Designing a minibinder for NAD(P)H-hydrate epimerase from Candidatus Woesearchaeota

Target sequence: MITVNQMRALERQALHQGILPLHLMENAGQKVYEVVKEKFDFLNKKIVIFAGIGNNGGDSFVAARYFVEECPVLIFLFGDVSKLSEEAQESYQRIKEKVNIIPILTKDDLQQLHFQPHHNHILIDALLGLGIKGEVKDPLAFAIDYFNALPGIKVAIDVPSGMNPDSGEGKKMCEVDLIITLHDLKPGLQKLKERTVIVDIGLSQIEISLPSQEQNGLS

Starting binder, the first template: MSEEEREEYLRRYREDKRIYERNLRELKELLAKLGDEDRDRRKVVKFILEMMRMDLDEMEEPLR

This is the structural model for those sequences.
């Protein structure tokens, strides 16, 4: 199991060893695609991604680059494109001409589309991941409500958005059939292990020194 | 598919088709209101229309 703080420390160590955050995002998105393709009959499916502006959204942009070669892909981007993280911005630039992406800032933006739900859709939760901070606010709060109301196969990247990854608590969180968690199981996923797949994103060879009593002699 | 299963499928299909056609009309109205300054939004709305048409065709396939 890995906490949020431990995961961040591991990613910093990876960077120190020359493994770039964009490389990890590329691996994560590819693994998401591979698990979804393996787990579900892909024939006649459509992919609908609920993306936030953080790295969880970025992982989904990478995954979309693979999905689009096999099936229709639509991305609802819940946030301002100009506010994407650096790695998410790069991944977005690589797909913006290949995949249909629509920014959604208000409930009205979403309602005006008259999007028709269908059970043959695979819905991907990429709204928050590990980046959750306090209460979930709009547009992500109404995005979670809308996601949960739709039919289809529901998949979360890393953790269900709105869930605290360490505690498993949250007032409002995505309800999913499958969780594709990156690198290691988060403590908050213990009650959801039976629907969780752990994928290696290139961090399995990185060893990190935790601040612990076992390490007191190394300072 | 049994005759009974086919009749139940057809009843569901007719109801779903009516809902789809209504939503398609509303999206076409939205598309007509979007000008050239909304090029990216127009492209996405057209794609949603295409997805809905594909879903409808897939719903019709077992009836053929």
């Amino acid at each position: 199991m890995i906490t949020v703080n431990q995961m961040r420390a591991l990613e910093r160590q990876a960077l120190h060893q020359g493994i770039l955050p964009l490389h990890l995002m590329e691996n994560a998105g590819q693994k998401v695609y591979e698990v979804v393709k393996e787990k579900f009959d892909f024939l006649n499916k459509k992919i609908v991604i609920f993306a936030g502006i953080g790295n969880n959204g970025g992982d989904s942009f990478v995954a979309a680059r693979y999905f689009v070669e096999e099936c229709p892909v639509l991305i609802f981007l819940f946030g301002d494109v100009s506010k994407l993280s650096e790695e998410a911005q790069e991944s977005y630039q690589r797909i913006k001409e290949k995949v249909n992406i629509i920014p959604i800032l208000t409930k009205d933006d979403l309602q005006q589309l008259h999007f028709q739900p269908h059970h043959n859709h695979i819905l991907i939760d990429a709204l928050l991941g590990l980046g959750i901070k306090g209460e979930v606010k709009d547009p992500l709060a109404f995005a979670i409500d809308y996601f949960n109301a739709l039919p289809g196969i529901k998949v979360a990247i890393d953790v269900p958005s709105g869930m605290n990854p360490d505690s498993g608590e949250g007032k409002k969180m995505c309800e999913v059939d499958l969780i594709i968690t990156l690198h290691d199981l988060k403590p908050g996923l213990q009650k959801l292990k039976e629907r969780t797949v752990i994928v290696d994103i290139g961090l399995s060879q990185i060893e990190i020194s935790l601040p612990s009593q076992e390490q007191n002699g190394l300072s | 598919m049994s005759e009974e299963e086919r009749e139940e499928y057809l009843r569901r299909y007719r109801e779903d088709k009516r809902i789809y056609e209504r939503n398609l009309r509303e999206l076409k109205e939205l598309l007509a209101k979007l000008g050239d300054e909304d090029r990216d939004r127009r492209k996405v709305v057209k794609f949603i229309l295409e997805m809905m048409r594909m879903d409808l065709d897939e719903m019709e396939e077992p009836l053929r």

All structures and outcomes here are computed predictions, and none has been tested by experiment.

1. Problem: What happens with L27R in the binder's first helix and M54A in its second? Solution: The modelled interaction gets much weaker. In the template, Leu27 rests against target Leu113 and His114, and Met54 against target Lys46 and Pro72. The variant cannot be placed reliably. Either the added charge or the shortened side chain could be responsible.

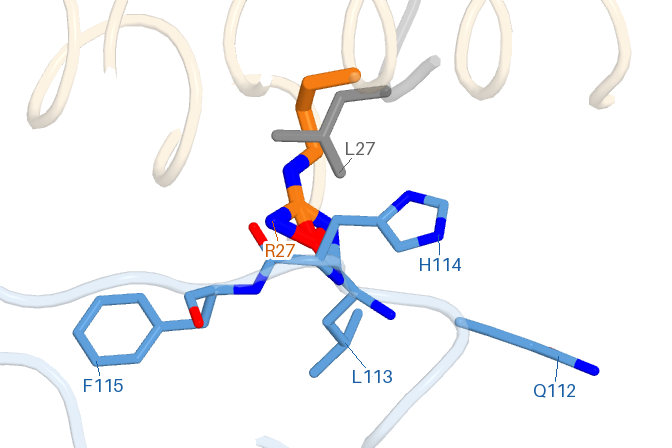
L27R beside target Leu113 and His114, with the old side chain gray, the new one orange and target residues blue. In every panel, a dashed line is a polar contact in that particular model; some don't hold up in repeat predictions, and the text doesn't count them.

2. Problem: How does N23Y, in the first helix, compare with the template? Solution: It is expected to hurt. Asn23 hydrogen-bonds to target Gln116, whereas tyrosine only lies against Gln116 and His114. The ring's added contact apparently does not repay the lost bond.

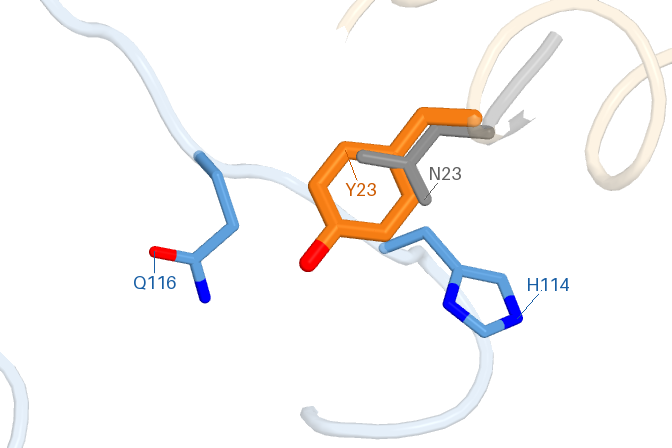
N23Y with target His114 and Gln116.

3. Problem: What follows from F47M and I48V, neighbors in the second helix? Solution: Predicted binding weakens sharply. Phe47 covers target Pro72, Val73, Leu74 and Asn100, while Ile48 meets target Leu74, Leu113 and Phe115. The variant has no dependable binding position. Both substitutions trim bulk from a largely hydrophobic patch, and this variant cannot separate their effects.

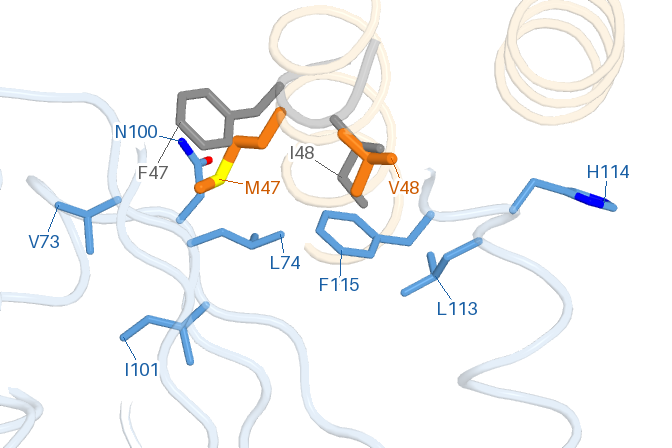
F47M and I48V, laid onto the template's pose, near target Val73, Leu74, Leu113 and Phe115.

4. Problem: How do L30M in the first helix and F47R in the second fare? Solution: The pair is expected to hurt badly. Leu30 only grazes target Gln112, while Phe47 sits on the patch around target Leu74. No convincing complex emerges. A charge on that patch is the likelier cause, though it is not tested alone.

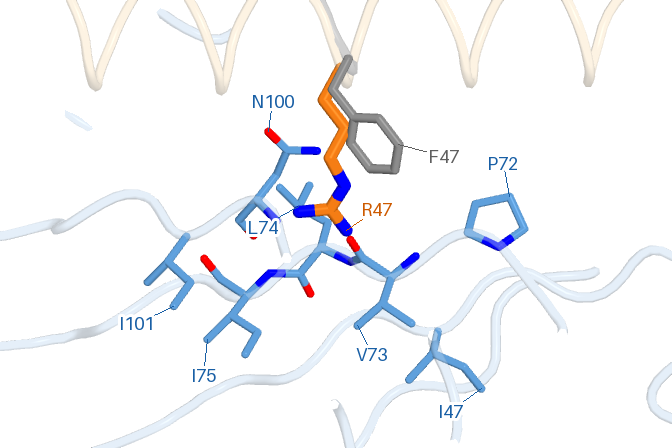
F47R, laid onto the template's pose, near target Pro72, Val73, Leu74 and Asn100.

5. Problem: What does N23W do in the first helix? Solution: The modelled interaction gets weaker. Tryptophan touches target Gln116 without asparagine's hydrogen bond, and binder Tyr20 loses its own contact with Gln116. Together with N23Y, this suggests that a small polar side chain suits this target loop better than a large ring.

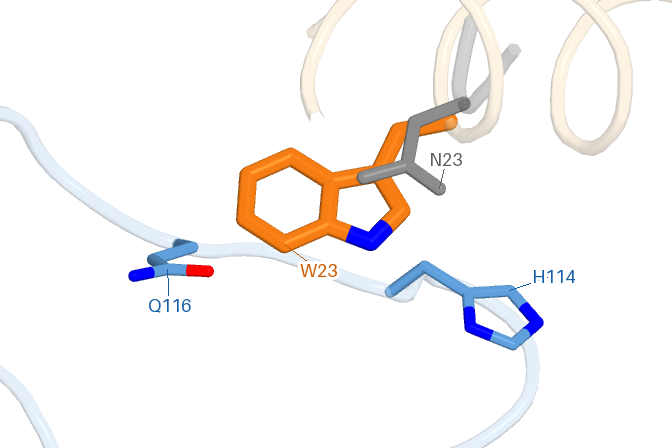
N23W with target His114 and Gln116.

6. Problem: What is the effect of R41Q and M51I, both in the second helix? Solution: They are expected to hurt. Arg41 brushes target Ile102, Asp109 and Leu113, while Gln41 makes no lasting contact. Met51 lies against target Lys46 and Leu74, but Ile51 only skims Lys46 and His121. Both replacements are shorter, so lost reach at either position may be the cause.

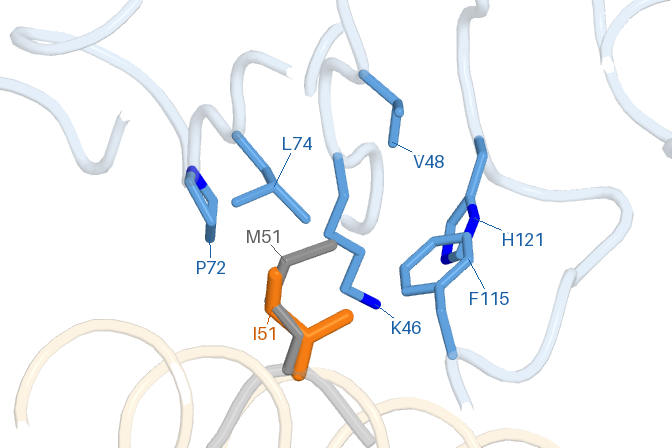
M51I with target Lys46, Leu74 and His121.

7. Problem: How does L27K, in the first helix, fare alone? Solution: The modelled interaction becomes far weaker. Leucine's contact with target Leu113 and His114 gives way to an uncertain placement of the whole binder. A positive charge probably suits this partly nonpolar spot poorly, which also fits the variant containing L27R.

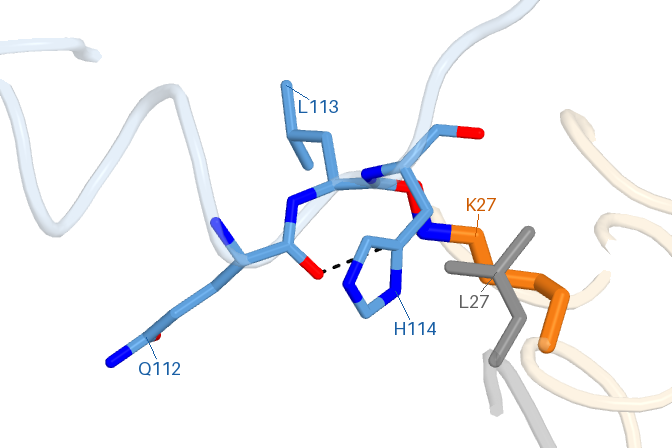
L27K with target Gln112, Leu113 and His114.

8. Problem: What about F47M by itself, in the second helix? Solution: It is expected to hurt greatly. Without the phenylalanine, the binder has no reliable position, so this substitution is enough to account for variant 3. Methionine is also hydrophobic, which suggests that the surface from target Pro72 to Leu74 needs the ring's broad, rigid shape.

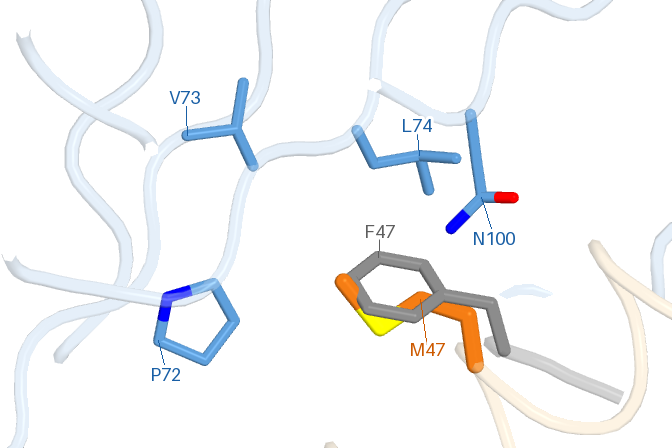
F47M with target Pro72, Val73, Leu74 and Asn100.

9. Problem: What does V44F change in the second helix? Solution: Predicted binding gets weaker. Val44 touches target Ile102, while phenylalanine spreads across target Asn100, Ile101, Ile102 and Pro103. The wider contact does not explain the loss, though the ring may fit awkwardly against this strand.

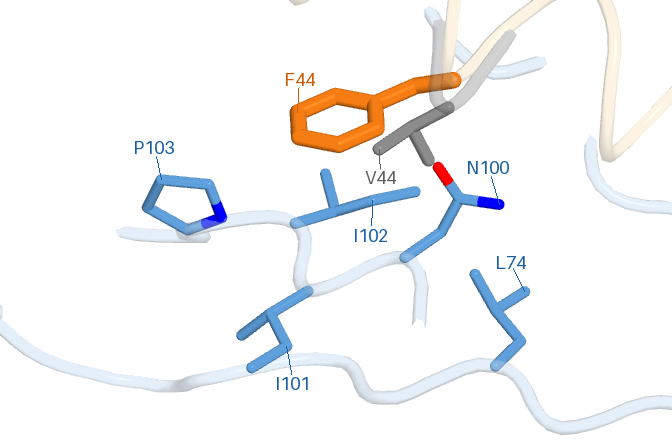
V44F with target Asn100, Ile101, Ile102 and Pro103.

10. Problem: How does M54E, in the second helix, compare with the template? Solution: It is expected to help, and this variant becomes the template. Met54 lies against target Lys46 and Pro72, whereas Glu54 only grazes Lys46. Binder Met52 gains contact with target Phe115, and binder Glu26 loses its hydrogen bond to target His114. These contacts do not clearly explain the gain, but a negative charge near Lys46 is plausibly favorable.

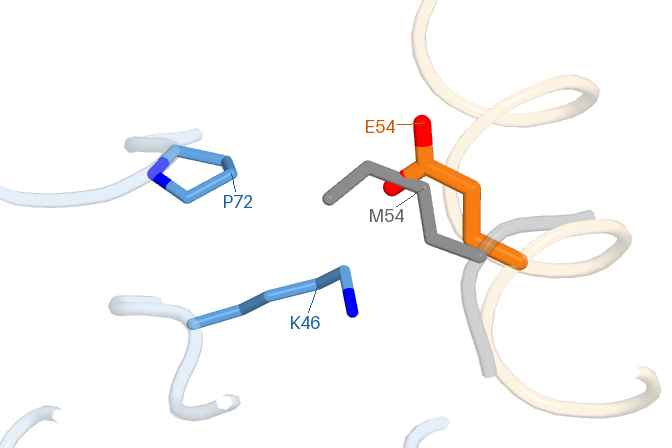
M54E with target Lys46 and Pro72.

11. Problem: What happens with L30M in the first helix and E54Y in the second? Solution: The modelled interaction weakens drastically. In the template, Leu30 rests on target Gln112 and Glu54 sits near target Lys46. The variant finds no trustworthy position. Swapping the acid for a bulky ring may matter, but L30M could also contribute.

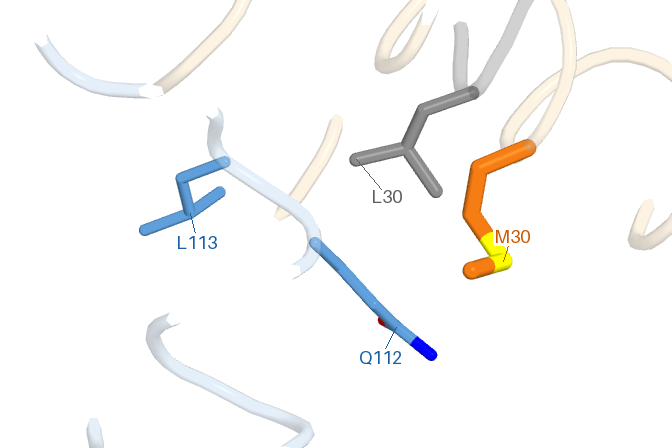
L30M, laid onto the template's pose, near target Gln112 and Leu113.

12. Problem: How do R11E in the first helix and V44I in the second fare? Solution: They are expected to hurt. Neither residue at binder position 11 holds a contact with the target. Ile44 meets target Asn100 and Ile102, as valine does in this template. Binder Met51 gains target Phe115, but binder Phe47 loses target Pro72. Extra bulk at 44 may nudge Phe47, although the charge reversal cannot be excluded.

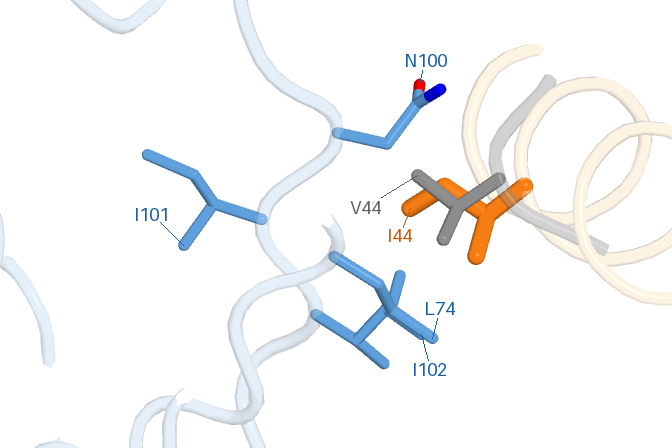
V44I with target Asn100 and Ile102.

13. Problem: What follows from L30Y in the first helix and M59L in the second? Solution: The modelled interaction gets stronger, and both substitutions join the template. Tyr30 keeps leucine's contact with target Gln112, adds a hydrogen bond to it and reaches target Leu113. Leu59 touches target His118, as methionine does. Binder Arg41 and Asp55 gain hydrogen bonds to the backbone of target Pro103 and His118, respectively, and binder Met51 gains target Phe115. Tyrosine's ring and hydroxyl offer a plausible explanation, but neither substitution is isolated.

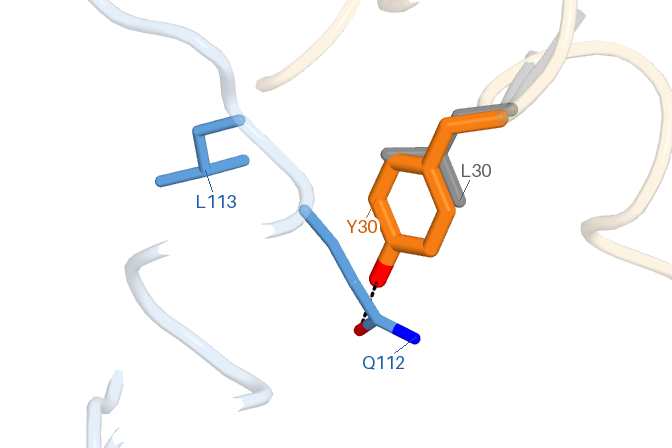
L30Y with target Gln112 and Leu113.

14. Problem: What does E58T do in the second helix? Solution: Predicted binding is about the same, so the template stays. Glu58 forms a salt bridge with target Lys46, whereas threonine touches target His118. Binder Met51 trades target Leu74 for His121, and binder Met52 gains target Gln116. The bridge seems dispensable, perhaps because binder Glu54 and Asp55 remain near the lysine.

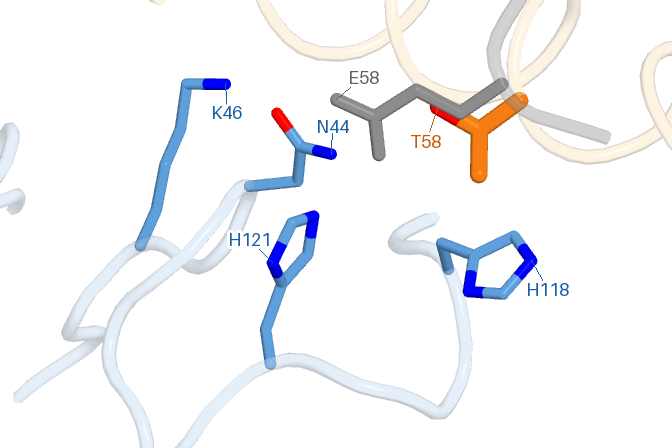
E58T with target Lys46 and His118.

15. Problem: What is the effect of E26L in the first helix and D40E in the second? Solution: The modelled interaction barely changes, and neither is kept. Glu26 touches and hydrogen-bonds to target His114 in this template, while leucine keeps only the touch. Neither acid at binder position 40 engages the target steadily. The hydrogen bond appears to add little.

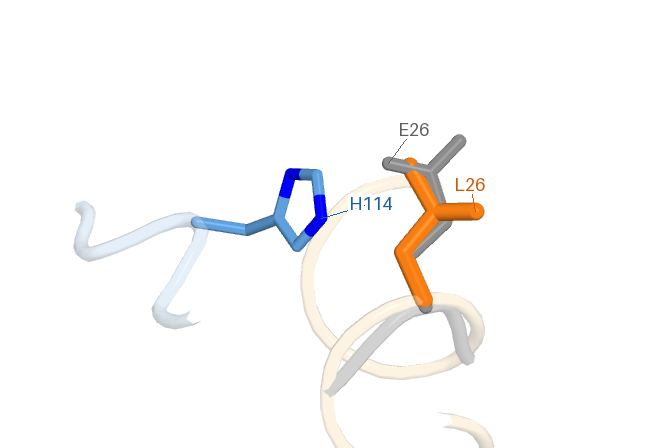
E26L with target His114.

The best design is variant 13, which carries L30Y, M54E and M59L and is predicted to bind far more strongly than the starting binder.

Final sequence: MSEEEREEYLRRYREDKRIYERNLRELKEYLAKLGDEDRDRRKVVKFILEMMREDLDELEEPLR

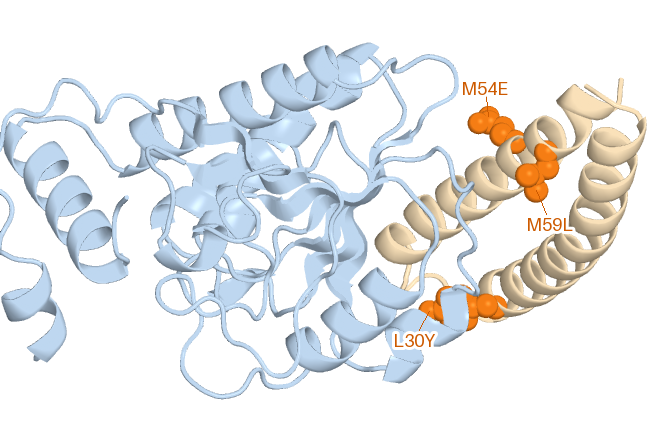
The final complex, with the target pale blue, the binder pale orange and side chains that differ from the start as orange spheres.

The predictions favor a hydrophobic center over target Leu74, Leu113 and Phe115. It needs an aromatic ring at binder position 47 and a nonpolar residue such as leucine at 27, supported by Ile48 and Met51, whose separate roles are untested. A small valine at binder position 44 suits the strand around target Ile102.

Around that center, the predictions favor acids facing target Lys46: binder Glu54, Asp55 and Glu58 all form salt bridges with it in the final model, though Glu58 appears replaceable. Binder Tyr30 suits target Gln112, a small polar residue at 23 suits the loop around target His114 and Gln116, and binder Tyr20, Arg41 and Asp55 hydrogen-bond to the target's backbone. Avoid positive charge at binder position 27, loss of the ring at 47, and large aromatic side chains at 23 or 44.